The target is a DUF2508 family protein from Eubacteriales.

Target sequence: MRVFSFPFGKKKVPSPLELRQAQLLEDLTETRRQLAAARCLFQQASDQDLVAASVYEINALQARYSYLLHQAKLHEVRRSAWAAS

Starting antibody Fv, with heavy (HC) and light (LC) chains each numbered sequentially: VH: DVQLQESGPSLVKPSQTLSLTCSVTGDSVTNYAWSWIRKFPGNRLEYMGYVTQGGNTIYNPSLKSRISITRDTSKNQYYLDLNSVTTEDTATYYCANTEKGYWGQGTLVTVSA VL: DIVLTQSPATLSVTPGNSVSLSCRASQSIEDDLHWYQQKSHESPRLLIKAADELESGIPSRFSGSGSGTDFTLSINSVETEDFGMYFCQQSFTLYITFGGGTKLEIK

Here is the predicted structure of the unmutated complex.
Amino acid sequence: MRVFSFPFGKKKVPSPLELRQAQLLEDLTETRRQLAAARCLFQQASDQDLVAASVYEINALQARYSYLLHQAKLHEVRRSAWAAS
Amino acid sequence: DVQLQESGPSLVKPSQTLSLTCSVTGDSVTNYAWSWIRKFPGNRLEYMGYVTQGGNTIYNPSLKSRISITRDTSKNQYYLDLNSVTTEDTATYYCANTEKGYWGQGTLVTVSA
Amino acid sequence: DIVLTQSPATLSVTPGNSVSLSCRASQSIEDDLHWYQQKSHESPRLLIKAADELESGIPSRFSGSGSGTDFTLSINSVETEDFGMYFCQQSFTLYITFGGGTKLEIK
């Protein structure tokens, strides 16, 4: 099994912590996109049942966004601890 | 080139219904959400409610039992009815589209015996 | 309900100096925070949308920053026409709310 170093002049492979940060940012971005779409449906819909459904969707996506923000803050603390070592 | 103009009485007696009209020119009242907002003496703003593009309404919970917002697409107008007013409803009333930043000039409504 | 707390209530400034106005939300509202100016006897005027997006026709001396709960409106080199009330507004929830306002006055 080869365990040798990467070629000279190449960028470092992202660490597991850097990959996790990228995933969290991507998830946050996607959740914001879904919120924008759900808010658009709420504004345009005339059917009361569809409006009610969009309200539930907005609430769920807001909770998911709050969860992801909390995870991102916890991850930044862990990243900072690693970098300080 | 979008203009909003409030119209209605400037004086309303306590316990009566305050009724205002917003006339919209340069855009359709069926585009976007259209709002009623008021400014109290002392410079406090209150978002009263809005009618959505689809024709549904959302009201400030503190006003929910007293407020009605409707629209008339043929006249390109939307309306505010605020029931059972008291002197605490004295304010300058604005019609607005806050997403686009469109506001009327405002109309002062005084509630007094 | 989302409460928006603006500080200070009154800010005195000499024209030419720079100022920052604060708006704090009672919970995260992402970047769904908007800034308005209202001069005496005028309707509110939208300055900044979505925390940092300057509206067309608004002077570049105005800028916005922040996300989540803490937001700032900055005015670089205040001019005499800038005096008046400043309000923040959130549209994160279906129940839109305003802050209590900051009065910007001449020192």
């Amino acid at each position: 099994m080869r365990v040798f170093s990467f070629p000279f002049g190449k960028k470092k492979v992202p660490s597991p912590l850097e990959l996790r940060q990228a995933q969290l940012l991507e998830d946050l971005t996607e959740t914001r996109r879904q919120l924008a779409a759900a808010r658009c449906l709420f504004q345009q819909a005339s059917d009361q049942d569809l409006v009610a459904a969009s309200v539930y969707e907005i609430n769920a996506l807001q909770a998911r966004y709050s969860y992801l923000l909390h995870q991102a803050k916890l991850h930044e603390v862990r990243r900072s601890a690693w970098a300080a070592s | 080139d979008v203009q909003l103009q409030e119209s209605g009485p400037s004086l309303v007696k306590p316990s009566q219904t305050l009724s205002l009209t917003c006339s919209v020119t340069g855009d359709s009242v069926t585009n976007y959400a259209w709002s009623w907002i008021r400014k109290f003496p002392g410079n406090r703003l209150e978002y009263m409610g809005y009618v959505t593009q689809g024709g549904n309404t959302i009201y400030n919970p503190s006003l929910k039992s007293r407020i009605s917002i409707t629209r008339d697409t043929s006249k390109n107008q939307y309306y505010l009815d605020l029931n059972s007013v008291t002197t605490e409803d004295t304010a300058t009333y604005y019609c607005a589209n806050t997403e686009k930043g469109y506001w009327g000039q405002g109309t002062l409504v005084t509630v007094s015996a | 309900d989302i409460v928006l707390t603006q500080s200070p209530a009154t800010l005195s400034v000499t024209p030419g100096n720079s100022v920052s106005l604060s708006c704090r939300a009672s919970q995260s509202i992402e970047d769904d925070l908007h800034w308005y100016q209202q001069k005496s006897h005028e309707s509110p005027r939208l300055l900044i949308k979505a925390a940092d997006e300057l509206e067309s026709g608004i002077p570049s001396r105005f800028s916005g920053s922040g996300s989540g709960t803490d937001f700032t409106l900055s005015i670089n080199s205040v001019e005499t026409e800038d005096f008046g009330m400043y309000f923040c507004q959130q549209s994160f929830t279906l129940y839109i709310t305003f802050g209590g306002g900051t009065k910007l006055e001449i020192k």

All structures and outcomes here are computed, and none has been measured.

## Trial 1: LC 94

The starting design is the first incumbent, and it has no reliable pose from which to read contacts. What does LC p.Leu94Asn do in CDR-L3?

Prediction: It is expected to hurt. The pose stays uncertain, though losing a hydrophobic side chain may be the cost.

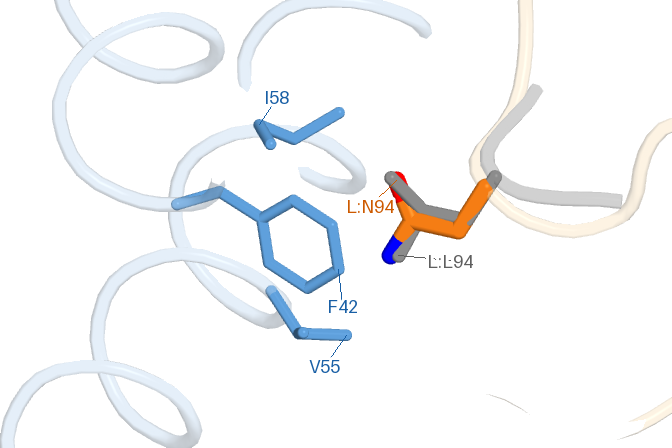
LC p.Leu94Asn with target Phe42, Val55 and Ile58, showing the old side chain in gray, the new in orange and target residues in blue. The close-ups each come from a single predicted structure, whose polar contacts are dashed; the text follows the consensus of the predictions, so the two can differ.

## Trial 2: LC 31

LC Asp31, in CDR-L1, has no assignable partner. What follows from lengthening it with p.Asp31Glu?

Prediction: The mutation is predicted to be tolerated. It keeps the charge and leaves the pose unresolved, so the incumbent stays.

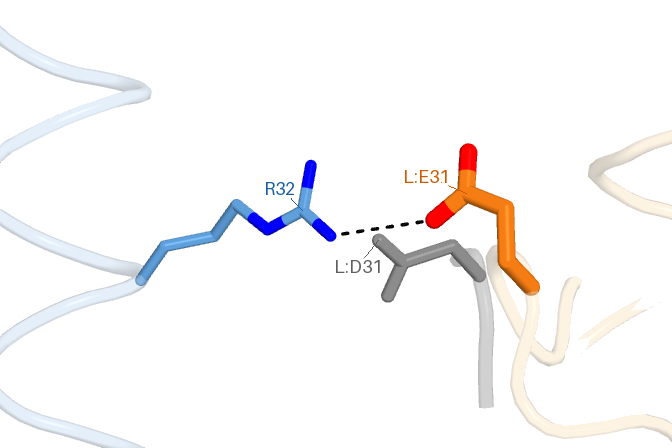
LC p.Asp31Glu with target Arg32.

## Trial 3: LC 31

What if LC p.Asp31Asn removes that charge instead?

Prediction: Little change is expected. Asn31 finds no lasting contact, and the charge seems unimportant in this background.

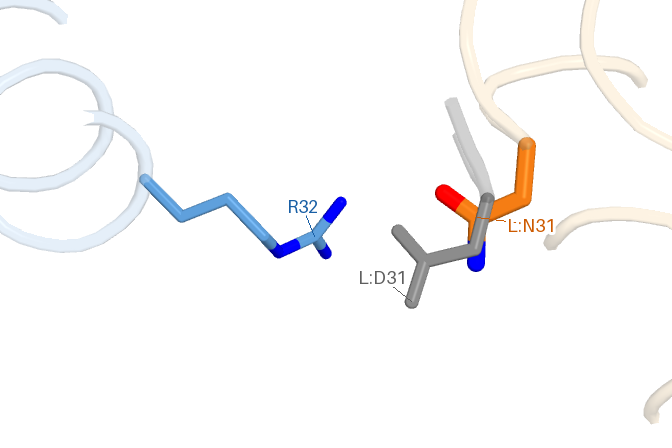
LC p.Asp31Asn with target Arg32.

## Trial 4: HC 53

The contacts of HC Gln53, in CDR-H2, are likewise unknown. How does the shorter amide of p.Gln53Asn fare?

Prediction: This is expected to reduce affinity. No dependable pose emerges to explain why.

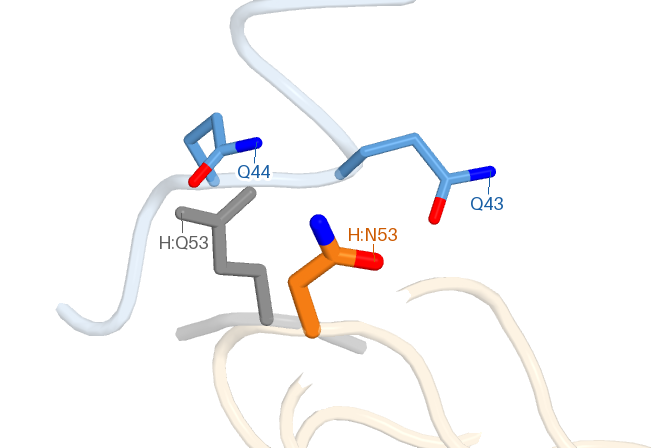
HC p.Gln53Asn with target Gln43 and Gln44.

## Trial 5: HC 54

Neighbouring HC Gly54 also has no established partner. What comes of giving it a side chain with p.Gly54Asn?

Prediction: The mutation is predicted to be damaging. The pose remains uncertain, but the loop may need glycine's small size or backbone freedom.

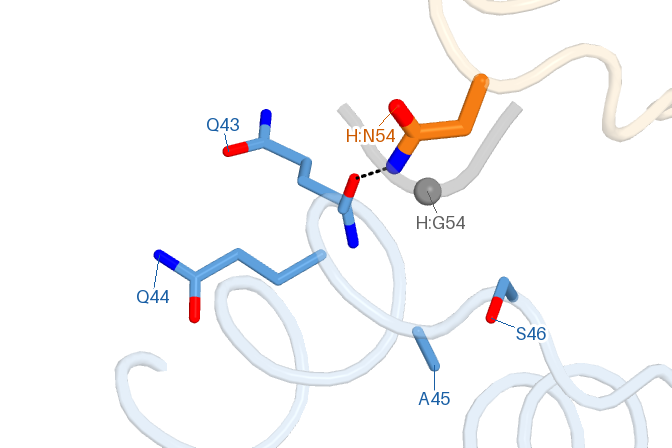
HC p.Gly54Asn with target Gln43, Gln44, Ala45 and Ser46.

## Trial 6: LC 30

LC Glu30, in CDR-L1, has no known contacts. What happens when p.Glu30Trp trades its acid for an aromatic ring?

Prediction: It is expected to help, and this design becomes the incumbent. A credible pose appears, with Trp30 against target Arg32, Leu35 and Tyr65. The broad indole probably anchors the loop by covering nonpolar helix surface that suits glutamate poorly.

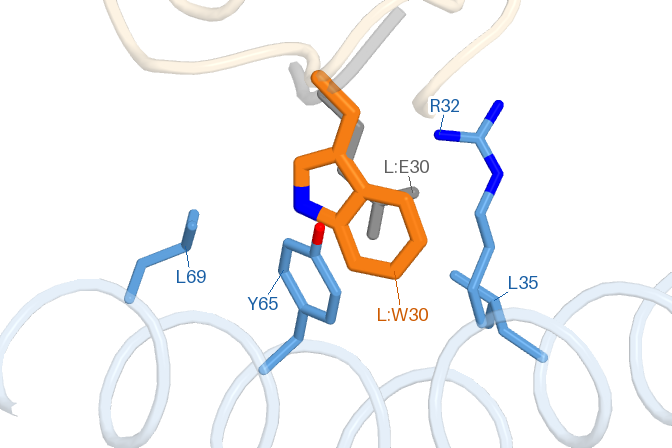
LC p.Glu30Trp with target Arg32, Leu35, Tyr65 and Leu69.

## Trial 7: LC 32

In the incumbent, LC Asp32 forms a salt bridge with target Arg39. What is the effect of p.Asp32Ile?

Prediction: The swap is predicted to be tolerated, but is not kept. Ile32 makes no persistent contact, suggesting that the bridge contributes little overall, perhaps because water competes for both charges.

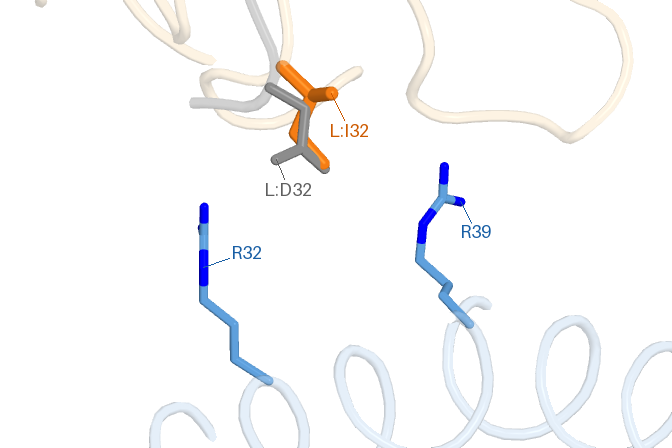
LC p.Asp32Ile with target Arg32 and Arg39.

## Trial 8: HC 52

HC Thr52, in CDR-H2, rests against target Phe42 and Gln43. How does the design respond to p.Thr52Gly?

Prediction: Affinity is expected to fall sharply, and the pose is no longer reliable. Removing the branched side chain likely both sacrifices packing and loosens the loop.

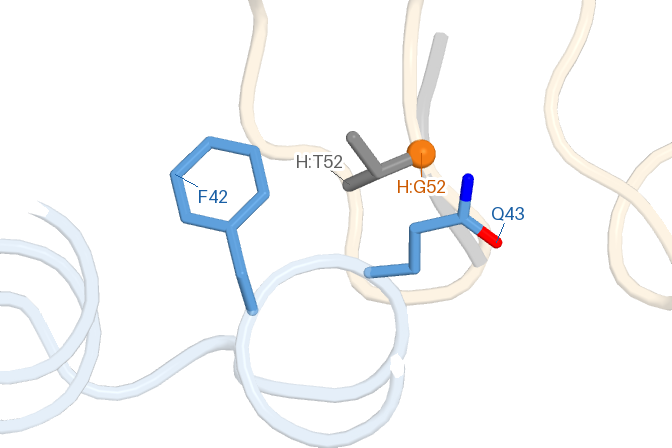
HC p.Thr52Gly with target Phe42 and Gln43.

## Trial 9: LC 91

LC Ser91, in CDR-L3, only grazes target Arg39. Does p.Ser91Asn change anything?

Prediction: It is expected to be roughly neutral, and the incumbent stands. Asn91 is just as peripheral, which may explain the indifference, although HC Gln53 loses its packing on target Gln44.

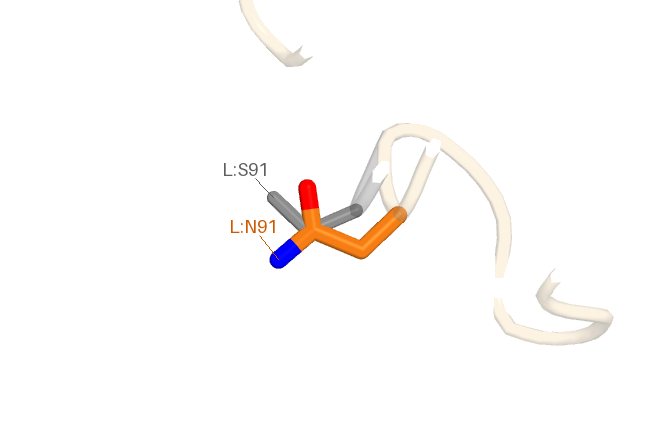
LC p.Ser91Asn, with no target residue near enough to draw.

## Trial 10: HC 54 and LC 32

HC Gly54 shares a backbone-to-backbone hydrogen bond with target Gln43, while LC Asp32 pairs with target Arg39. What does HC p.Gly54Trp/LC p.Asp32Glu do?

Prediction: The pair is predicted to be severely damaging, leaving no trustworthy pose. Tryptophan could crowd the close backbone approach, in keeping with trial 5, but the longer acid may share the blame.

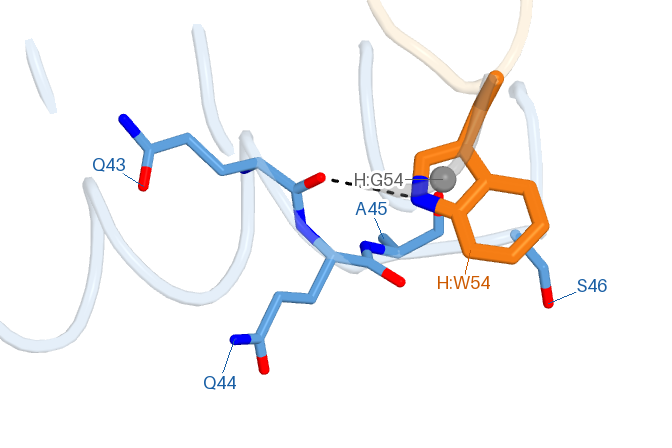
HC p.Gly54Trp with target Gln43, Gln44, Ala45 and Ser46.

## Trial 11: HC 50

HC Tyr50, in CDR-H2, brushes target Phe42 and Gln43. How does p.Tyr50Arg compare?

Prediction: No real change in affinity is expected, so it is not adopted. Arg50 hydrogen-bonds to target Gln43, while LC Trp30 gains packing on target Leu28 and LC Leu94 on target Ile58. The cost of desolvating arginine may offset these additions.

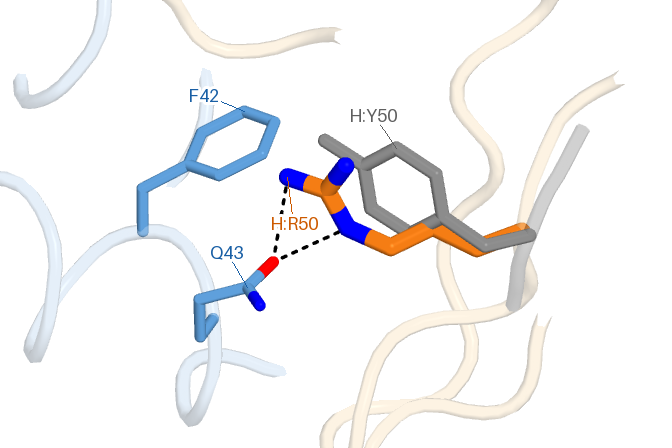
HC p.Tyr50Arg with target Phe42 and Gln43.

## Trial 12: LC 92 and 94

LC Phe92 lies against target Gln62, and its backbone hydrogen-bonds to target Arg39 and Gln62. LC Leu94 contacts target Phe42. What follows from LC p.Phe92Tyr/p.Leu94Asp?

Prediction: Together they are expected to hurt, and the pose becomes uncertain. A charge beside Phe42 is a plausible cause, echoing the polar replacement in trial 1, though the tyrosine's effect cannot be separated.

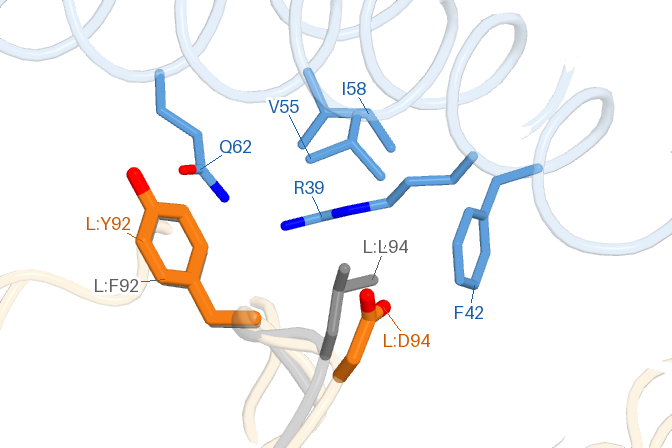
LC p.Phe92Tyr/p.Leu94Asp with target Arg39, Phe42, Val55, Ile58 and Gln62.

## Trial 13: LC 92

With LC Phe92 still engaging target Arg39 and Gln62, what does p.Phe92Trp do alone?

Prediction: It is expected to enhance affinity greatly, giving a new incumbent. Trp92 keeps the backbone hydrogen bonds and Gln62 packing, and also reaches target Leu35 and Tyr65. LC Ser28 now packs against and hydrogen-bonds to target Tyr65, and LC Trp30 gains target Leu28. The larger ring probably fills space between the target's helices and seats CDR-L1 more snugly.

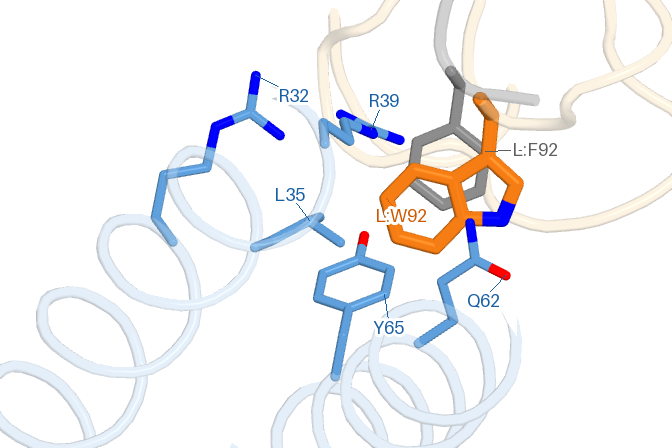
LC p.Phe92Trp with target Arg32, Leu35, Arg39, Gln62 and Tyr65.

## Trial 14: HC 54 and LC 31

HC Gly54 retains its backbone bond to target Gln43, and LC Asp31 forms a salt bridge with target Arg32. How does HC p.Gly54Thr/LC p.Asp31Asn fare?

Prediction: A large loss of affinity is expected, with no convincing pose. Branched threonine may distort the glycine loop. Asn31 was tolerated in the starting design, but here it removes a salt bridge, so either mutation could contribute.

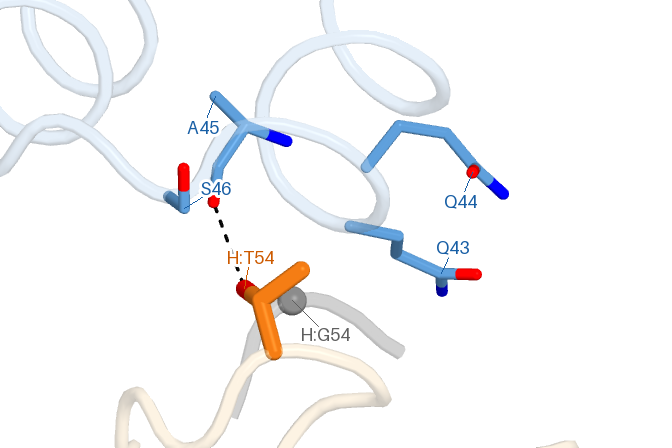
HC p.Gly54Thr with target Gln43, Gln44, Ala45 and Ser46.

## Trial 15: HC 53

The backbone of HC Gln53 hydrogen-bonds to that of target Gln43. What is the result of p.Gln53Pro?

Prediction: Proline is predicted to be tolerated, without displacing the incumbent. It packs against Gln43 in place of the bond. That contact or a stiffer loop may compensate, neither being assured with the asparagine of trial 4.

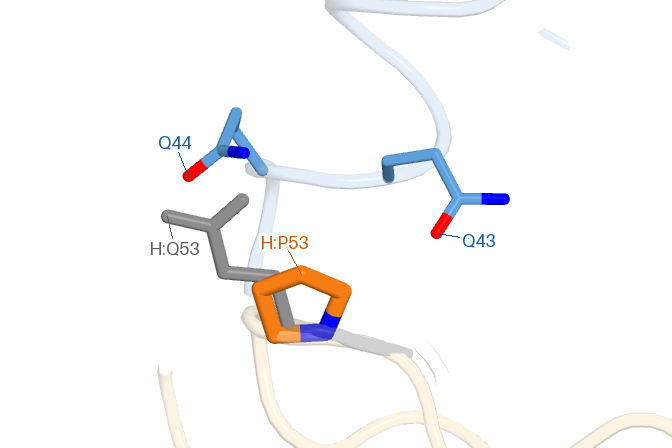
HC p.Gln53Pro with target Gln43 and Gln44.

## Trial 16: LC 28 and 96

LC Ser28, in CDR-L1, touches and hydrogen-bonds to target Tyr65, while LC Ile96, in CDR-L3, has no regular partner. What does LC p.Ser28Pro/p.Ile96Tyr bring?

Prediction: The pair is predicted to be advantageous, and both mutations enter the incumbent. Pro28 gives up the hydrogen bond but packs on target Tyr65 and Leu69, whereas Tyr96 only skims target Gln43. Proline's nonpolar ring may suit that patch, although neither mutation is tested alone.

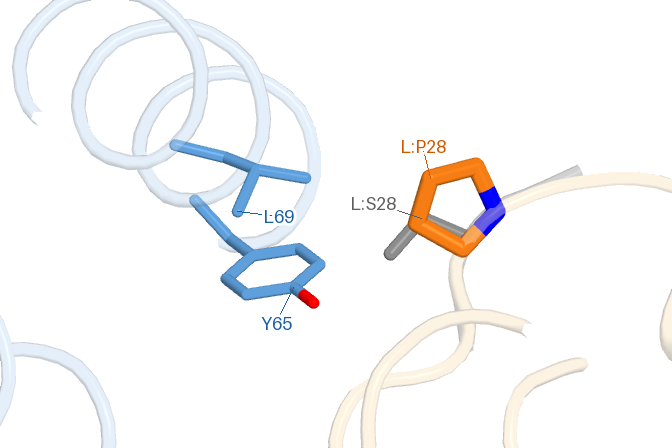
LC p.Ser28Pro with target Tyr65 and Leu69.

## Trial 17: LC 28

LC Pro28 sits against target Tyr65 and Leu69. What happens with p.Pro28Val?

Prediction: Valine is expected to hurt, so proline stays. Val28 holds no stable contact, LC Trp30 loses a backbone hydrogen bond to target Tyr65, and LC Leu94 loses target Val55. Proline's shape and rigidity probably matter more than hydrophobicity alone.

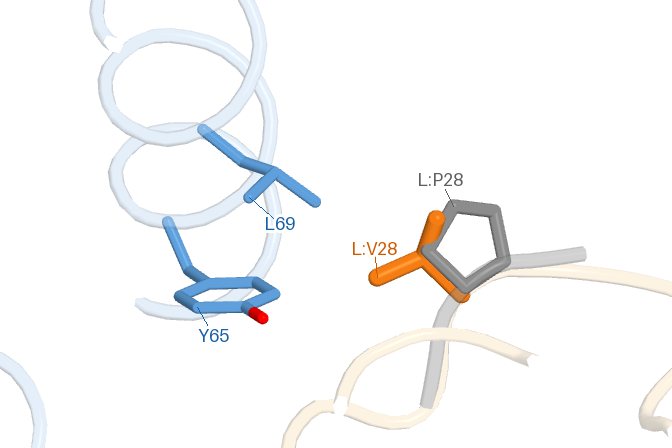
LC p.Pro28Val with target Tyr65 and Leu69.

## What the target wants

The best design comes from trial 16 and carries LC p.Ser28Pro/p.Glu30Trp/p.Phe92Trp/p.Ile96Tyr. It has a confidently modelled interface and is predicted to bind far better than the start.

Final sequence: VH: DVQLQESGPSLVKPSQTLSLTCSVTGDSVTNYAWSWIRKFPGNRLEYMGYVTQGGNTIYNPSLKSRISITRDTSKNQYYLDLNSVTTEDTATYYCANTEKGYWGQGTLVTVSA VL: DIVLTQSPATLSVTPGNSVSLSCRASQPIWDDLHWYQQKSHESPRLLIKAADELESGIPSRFSGSGSGTDFTLSINSVETEDFGMYFCQQSWTLYYTFGGGTKLEIK

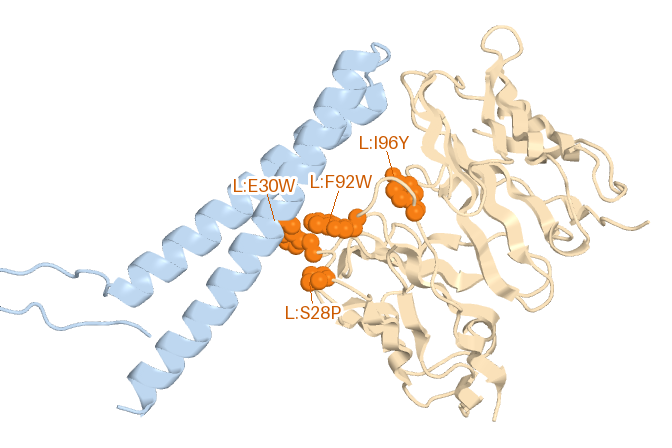
The final complex, with the target pale blue, the binder pale orange and side chains that differ from the start as orange spheres.

The predictions favor large aromatic rings against the target's helices. LC Trp30 covers target Leu28, Thr31, Arg32 and Tyr65. LC Trp92 covers target Leu35, Gln62 and Tyr65, with backbone bonds to Arg39 and Gln62. Beside them, the models favor a rigid LC Pro28 on target Tyr65 and Leu69, and a hydrophobic LC Leu94 on target Phe42 and Val55. LC Asp31 pairs with target Arg32, and LC Asp32 with Arg32 and Arg39, though each could be replaced singly in an earlier background.

In CDR-H2, the predictions favor keeping the close fit. HC Thr52 and Ile58 pack on target Phe42, the backbones of HC Gln53 and Gly54 bond to target Gln43, and HC Asn56 bonds to target Ala45 and Gln48. They argue against any of the side chains tried at HC 54, glycine at HC 52, asparagine at HC 53, polar residues at LC 94 and valine at LC 28.